User: A glutamate on a helix of the bacterial DUF4160 domain-containing protein sits between two arginines of an antibody Fv. How do edits to that antibody change the interface?

Target: MPTVLREGPYRFYWYSHEPGEPPHVHVDHGDHSAKFWLRPVALARNIGYSAQDLRRIRRIVEARQQDLLEAWHGYFGSERR

Starting antibody: VH: QVQLQESGPGLVKPSETLSLTCTVSGFSIRDVAWHWVRQAPGKGLEWLGVINYDGRTKYNTPFTSRLTISVDTSKNQFSLKLSSVTAADTAVYYCARLGFIRGSHWGQGTLVTVSS VL: EIVLTQSPDFQSVTPKEKVTITCRASQSVDSNLHWYQQKPDQSPKLLIKHASELQSGIPSRFSGSGSGTDFTLTINSLEAEDAATYYCQQNRGLVATFGQGTKLEIK

Model: Every structure and outcome here is computed rather than measured. HC and LC mark the antibody's heavy and light chains, and unmarked residues are the target's. Numbering runs sequentially along each chain. Each mutant is compared with the parent sequence, the best design so far.

User: HC Asn52 hydrogen-bonds to Gln66, and LC His50 to Arg64. Would HC asparagine 52 to histidine with LC histidine 50 to phenylalanine lose grip?

Model: Yes, the predicted grip loosens. No reliable pose emerges, but phenylalanine's ring cannot replace histidine's hydrogen bond, which may contribute.

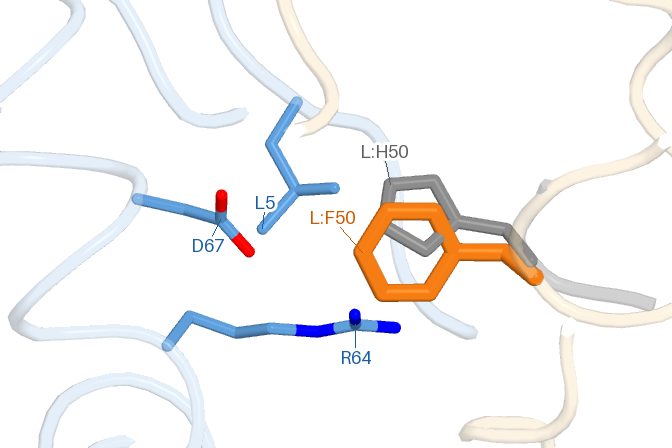
LC histidine 50 to phenylalanine is overlaid on the parent pose, with the old side chain gray, the new orange, and target Leu5, Arg64 and Asp67 blue. Each close-up shows one of several predicted models, with close polar atoms joined by dashes; the text counts only contacts that most of the models share.

User: HC Tyr53 rests against Arg39 and Leu69 and hydrogen-bonds to Gln65, while LC Ser31 grazes Glu7 and Arg64. How does HC tyrosine 53 to aspartate with LC serine 31 to glutamate bind?

Model: More weakly, by prediction. The pose is uncertain, though losing the ring and adding an acid near Glu7 could both cost.

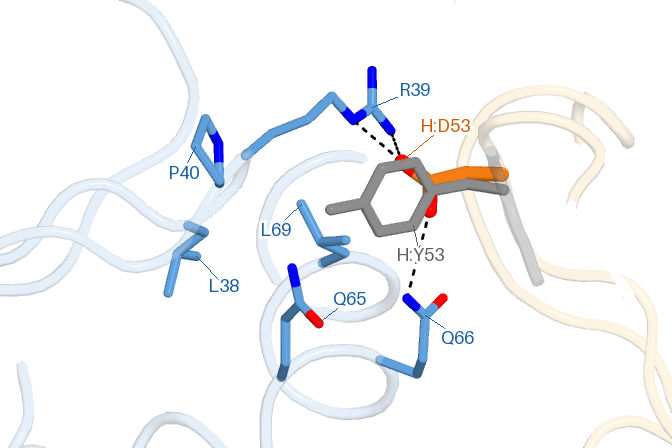
HC tyrosine 53 to aspartate is shown with Arg39, Gln65 and Leu69.

User: HC Ile101 touches Val4, Asp67, Leu68 and Ala71. HC Arg102 salt-bridges Glu70 and touches Ala71 and Gly74. Is the complex more or less stable with HC isoleucine 101 to leucine and HC arginine 102 to serine?

Model: More stable, as modelled, and this becomes the parent sequence. HC Leu101 meets Leu5 and Asp67, HC Ser102 hydrogen-bonds to Glu70, and LC Asn32 loses its hydrogen bond to Arg64. The loop may fit better through either edit.

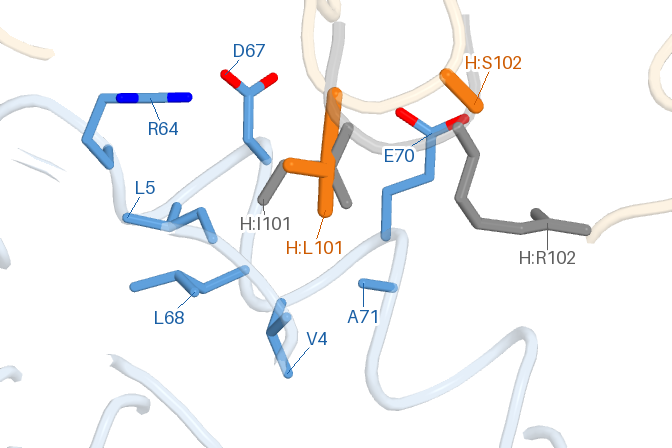
HC isoleucine 101 to leucine and HC arginine 102 to serine appear with Leu5, Asp67 and Glu70.

User: HC Ser28 grazes Ser78, HC Leu101 meets Leu5 and Asp67, and LC His50 holds Arg64. Would HC serine 28 to threonine, HC leucine 101 to isoleucine and LC histidine 50 to aspartate hurt the grip?

Model: Yes, predicted binding weakens greatly. There is no dependable pose, but an acid near Asp67 is one possible cause.

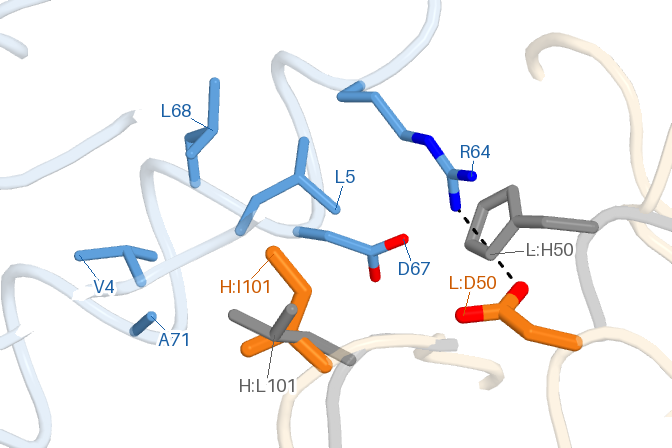
HC leucine 101 to isoleucine and LC histidine 50 to aspartate appear with Leu5, Arg64 and Asp67.

User: HC Arg30 touches Arg81 and has a backbone hydrogen bond with Arg39, HC Phe100 has one with Asp67, and HC Arg56 makes no lasting contact. Are HC arginine 30 to threonine, HC arginine 56 to serine and HC phenylalanine 100 to tyrosine likely to hurt?

Model: No, together they are predicted to help, and all three carry forward. Both backbone bonds persist and the Arg81 contact goes, so the contacts leave the gain unexplained.

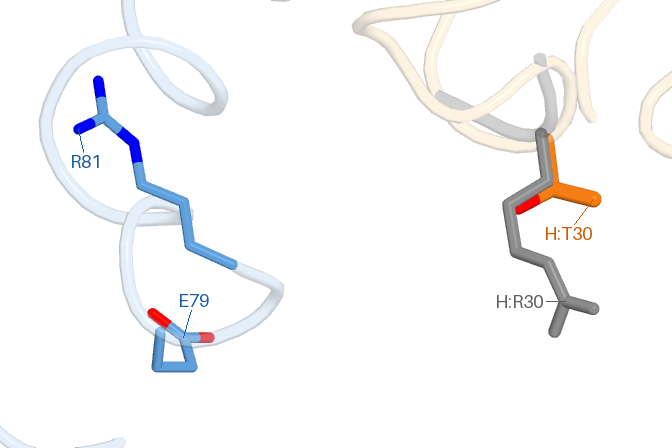
HC arginine 30 to threonine is shown with Glu79 and Arg81.

User: HC Leu101 now rests on Asp67, HC His105 grazes Glu70, and LC His50 holds Arg64. Would HC leucine 101 to histidine, HC histidine 105 to glutamine and LC histidine 50 to aspartate lose grip?

Model: Yes, the computed grip loosens sharply. HC His101 meets Glu70 and Ala71, while HC Gln105 has no stable partner. LC Asp50 salt-bridges Arg64 but lies near Asp67, and LC Asp30 nears Glu7. Repulsion may outweigh the new bonds to Arg64.

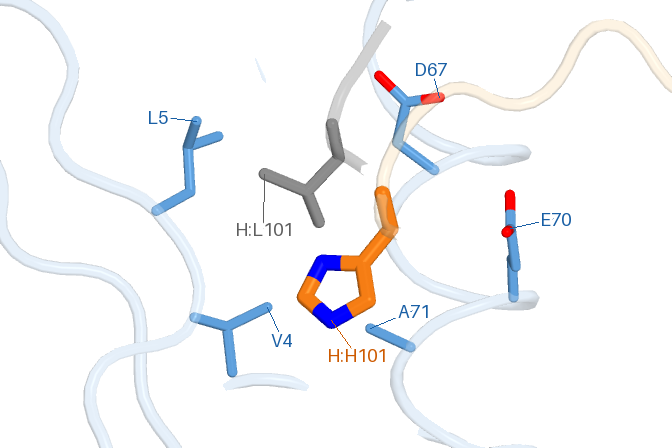
HC leucine 101 to histidine is shown with Asp67, Glu70 and Ala71.

User: HC Ala33 touches Gln66 and shares a backbone hydrogen bond with it, while LC His50 bonds to Arg64. How does HC alanine 33 to glycine with LC histidine 50 to tyrosine compare?

Model: It is predicted to bind more weakly. HC Gly33 keeps only the backbone bond, and LC Tyr50 leans on Arg64 but hydrogen-bonds to Asp67 instead. The missing methyl or Arg64 bond could be responsible.

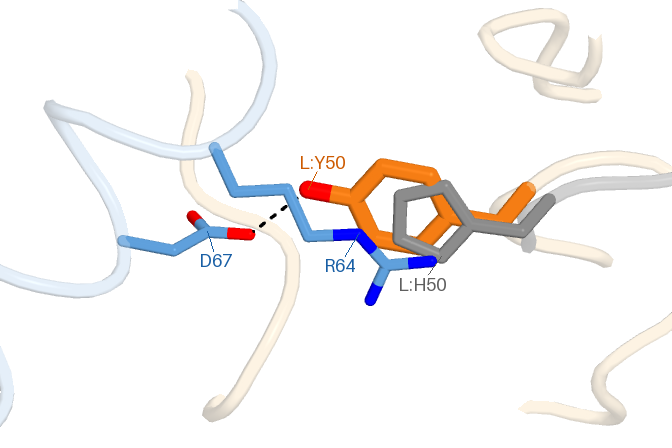
LC histidine 50 to tyrosine is shown with Arg64 and Asp67.

User: HC Arg97 salt-bridges Glu70, and HC Leu101 touches Asp67. What happens to stability with HC arginine 97 to asparagine and HC leucine 101 to glutamate?

Model: Predicted stability falls steeply. The pose is unresolved, but removing a positive charge and adding a negative one probably suits this acidic patch poorly.

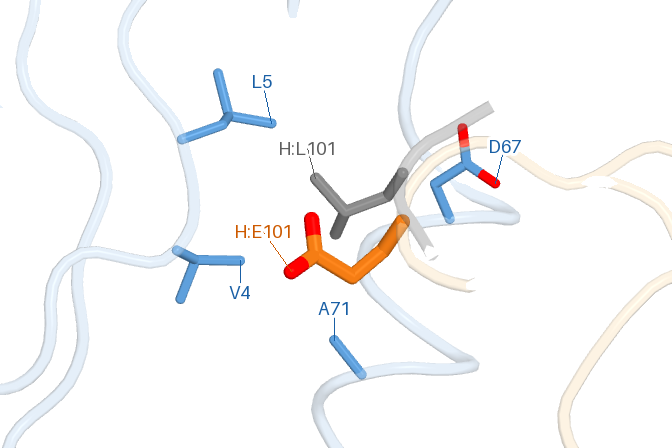
HC leucine 101 to glutamate is overlaid on the parent pose near Leu5, Asp67 and Ala71.

User: HC Leu101 touches Asp67, and LC Asn32 skims Ala63. Would HC leucine 101 to isoleucine with LC asparagine 32 to tyrosine hurt the grip?

Model: Yes, modelled binding is far weaker. HC Ile101 still touches Asp67. LC Tyr32 engages Glu7 and Arg64, while LC His50 loses Arg64 and LC Asp30 loses its salt bridge to Arg59. The bulky ring seems to displace useful contacts.

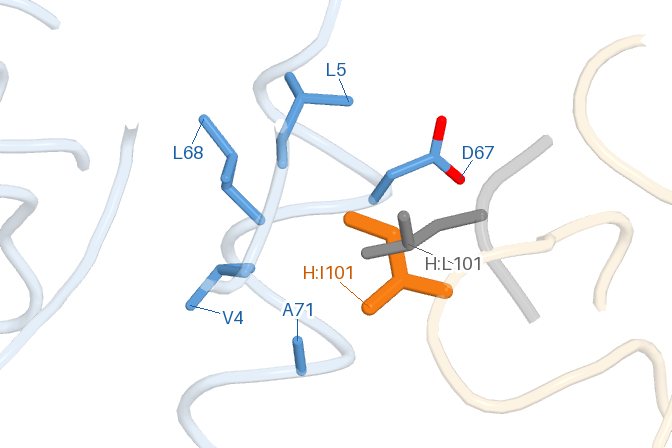
HC leucine 101 to isoleucine is shown with Val4, Leu5 and Asp67.

User: HC Thr30 has the backbone bond with Arg39, and HC Leu101 touches Asp67. Is HC threonine 30 to lysine with HC leucine 101 to isoleucine likely to hurt?

Model: Yes, it is expected to. Both contacts survive, so they offer no explanation. Every mutant restoring this isoleucine has fared worse, hinting that its shape fits less well, though it never changes alone.

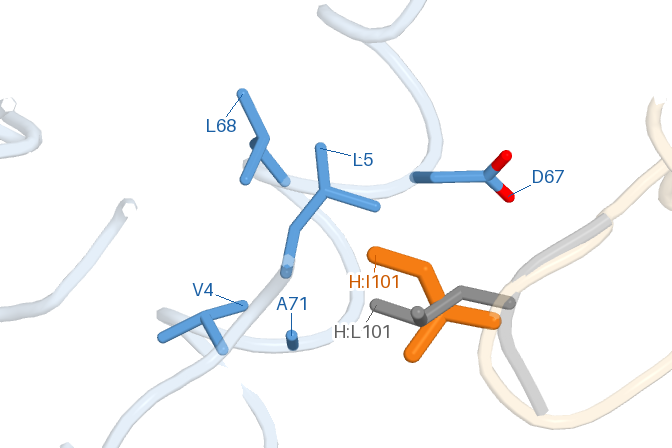
HC leucine 101 to isoleucine appears with Asp67, Leu68 and Ala71.

User: HC Arg97 pairs with Glu70, and HC Tyr100 has the backbone bond with Asp67. Would HC arginine 97 to lysine with HC tyrosine 100 to proline lose grip?

Model: Yes, the predicted grip loosens greatly. HC Lys97 keeps the salt bridge, but HC Pro100 merely rests against Asp67. Proline lacks a backbone NH, so the lost bond is a plausible cause, although lysine may contribute.

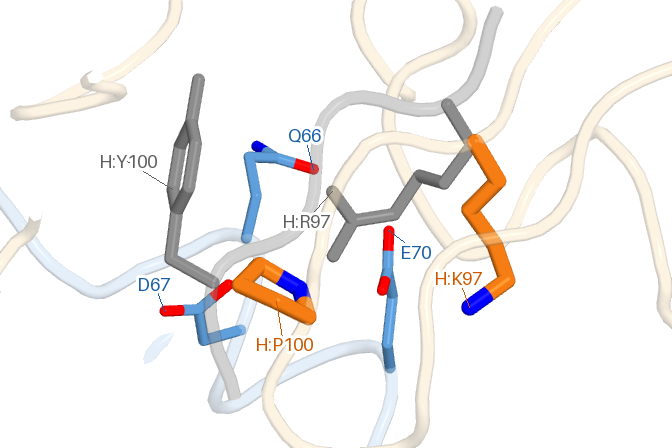
HC arginine 97 to lysine and HC tyrosine 100 to proline appear with Gln66, Asp67 and Glu70.

User: HC Phe27 lies against Glu70 and His73, and HC Ala33 against Gln66. How does HC phenylalanine 27 to leucine with HC alanine 33 to serine bind?

Model: Far more weakly, by prediction. Without a trustworthy pose, lost aromatic contact and a poorly accommodated hydroxyl are only guesses.

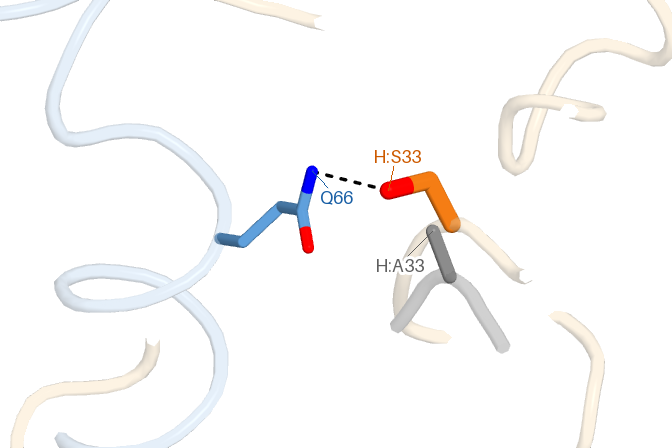
HC alanine 33 to serine is shown with Gln66.

User: HC Asp31 salt-bridges Arg39 and touches His73, HC Val32 touches Leu69 and Glu70, and HC Leu101 touches Asp67. Is the complex more or less stable with HC aspartate 31 to isoleucine, HC valine 32 to threonine and HC leucine 101 to phenylalanine?

Model: About equally stable, as computed, so the parent sequence stays. HC Ile31 meets Leu69 and His73, and HC Thr32 keeps only Glu70. HC Phe101 covers Asp67, Glu70 and Ala71, with a backbone bond to Asp67. Added packing may offset the lost salt bridge.

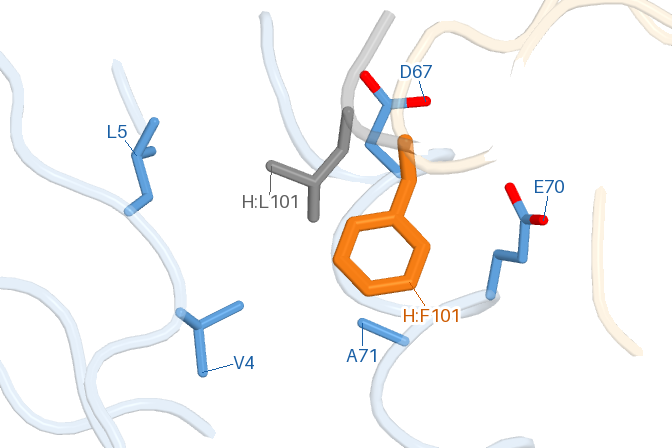
HC leucine 101 to phenylalanine is shown with Asp67, Glu70 and Ala71.

User: HC Ala33 sits against Gln66, and HC Arg97 pairs with Glu70. Would HC alanine 33 to tyrosine with HC arginine 97 to tyrosine hurt the grip?

Model: Yes, predicted binding drops sharply. HC Tyr33 hydrogen-bonds to Gln65 and HC Tyr97 to Glu70, but the salt bridge goes, the pose shifts, and HC Asn52 and HC Tyr53 lose their hydrogen bonds. The rings probably crowd the interface.

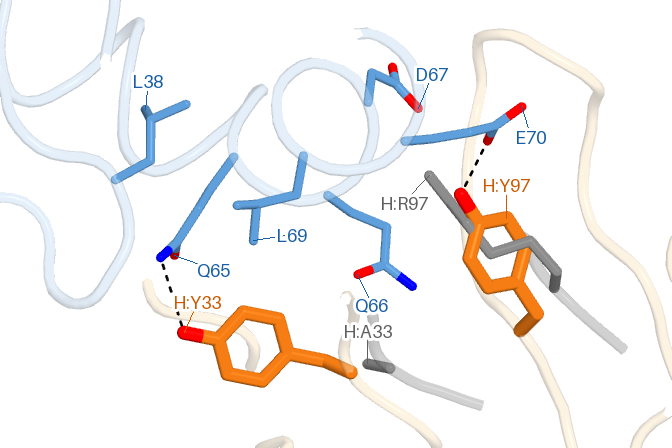
HC alanine 33 to tyrosine and HC arginine 97 to tyrosine appear with Gln65, Gln66 and Glu70.

User: HC Arg97 pairs with Glu70, HC Gly99 skims Asp67, and LC His50 holds Arg64. Are HC arginine 97 to leucine, HC glycine 99 to arginine and LC histidine 50 to tyrosine likely to hurt?

Model: Yes, the predicted harm is large. No clear pose forms, but the new arginine may be unable to substitute for the one removed.

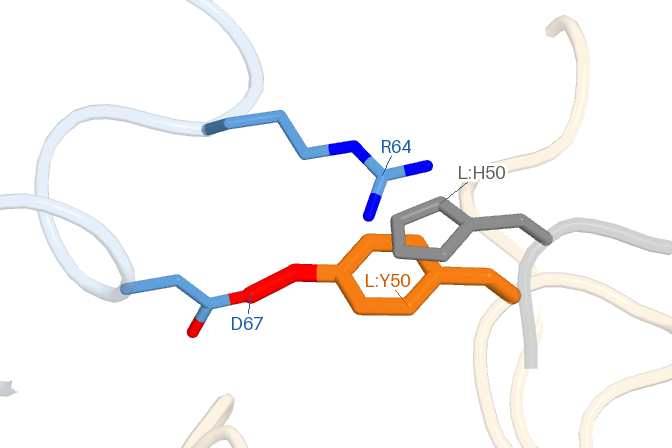
LC histidine 50 to tyrosine appears with Arg64 and Asp67.

User: HC Thr30 has the backbone bond with Arg39, and LC Asn91 grazes Ala63. Would HC threonine 30 to arginine with LC asparagine 91 to isoleucine lose grip?

Model: No, the predicted grip tightens, and both edits are kept. HC Arg30 retains the backbone bond, LC Ile91 makes no lasting contact, and HC Asp31 trades its Arg39 salt bridge for contact with Ser78. None of this clearly explains the gain.

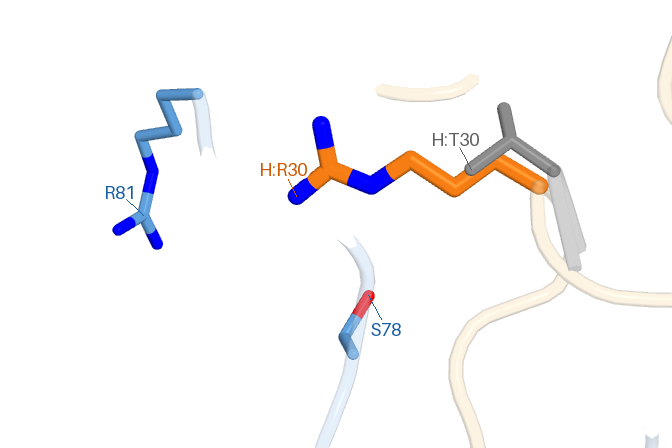
HC threonine 30 to arginine is shown with Ser78 and Arg81.

User: Which design is best overall?

Model: That last mutant, predicted to bind far better than the start through a confidently modelled interface. Its net changes are HC Ser56, HC Tyr100, HC Leu101, HC Ser102 and LC Ile91.

Final antibody: VH: QVQLQESGPGLVKPSETLSLTCTVSGFSIRDVAWHWVRQAPGKGLEWLGVINYDGSTKYNTPFTSRLTISVDTSKNQFSLKLSSVTAADTAVYYCARLGYLSGSHWGQGTLVTVSS VL: EIVLTQSPDFQSVTPKEKVTITCRASQSVDSNLHWYQQKPDQSPKLLIKHASELQSGIPSRFSGSGSGTDFTLTINSLEAEDAATYYCQQIRGLVATFGQGTKLEIK

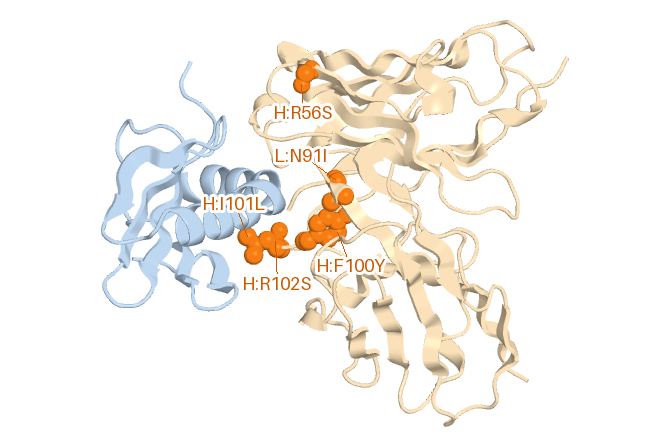
The whole final complex shows the target in pale blue and the antibody in pale orange, with side chains that differ from the start as orange spheres.

User: What does this target want from a binder?

Model: The predictions favor a close fit along the helix from Arg64 to His73, though grouped edits make each position's role an inference. Acidic Asp67 and Glu70 suit arginine at HC 97, a backbone able to hydrogen-bond at HC 100, and leucine or perhaps phenylalanine at HC 101, alongside serine at HC 102. Gln66 suits small HC Ala33 and polar HC Asn52. Aromatic HC Phe27 and HC Tyr53 cover His73 and Leu69, while LC His50 both leans on Arg64 and hydrogen-bonds to it.

The predictions disfavor designs with acids near Asp67, proline at HC 100, isoleucine at HC 101, an uncharged HC 97, or bulky rings at HC 33 and LC 32.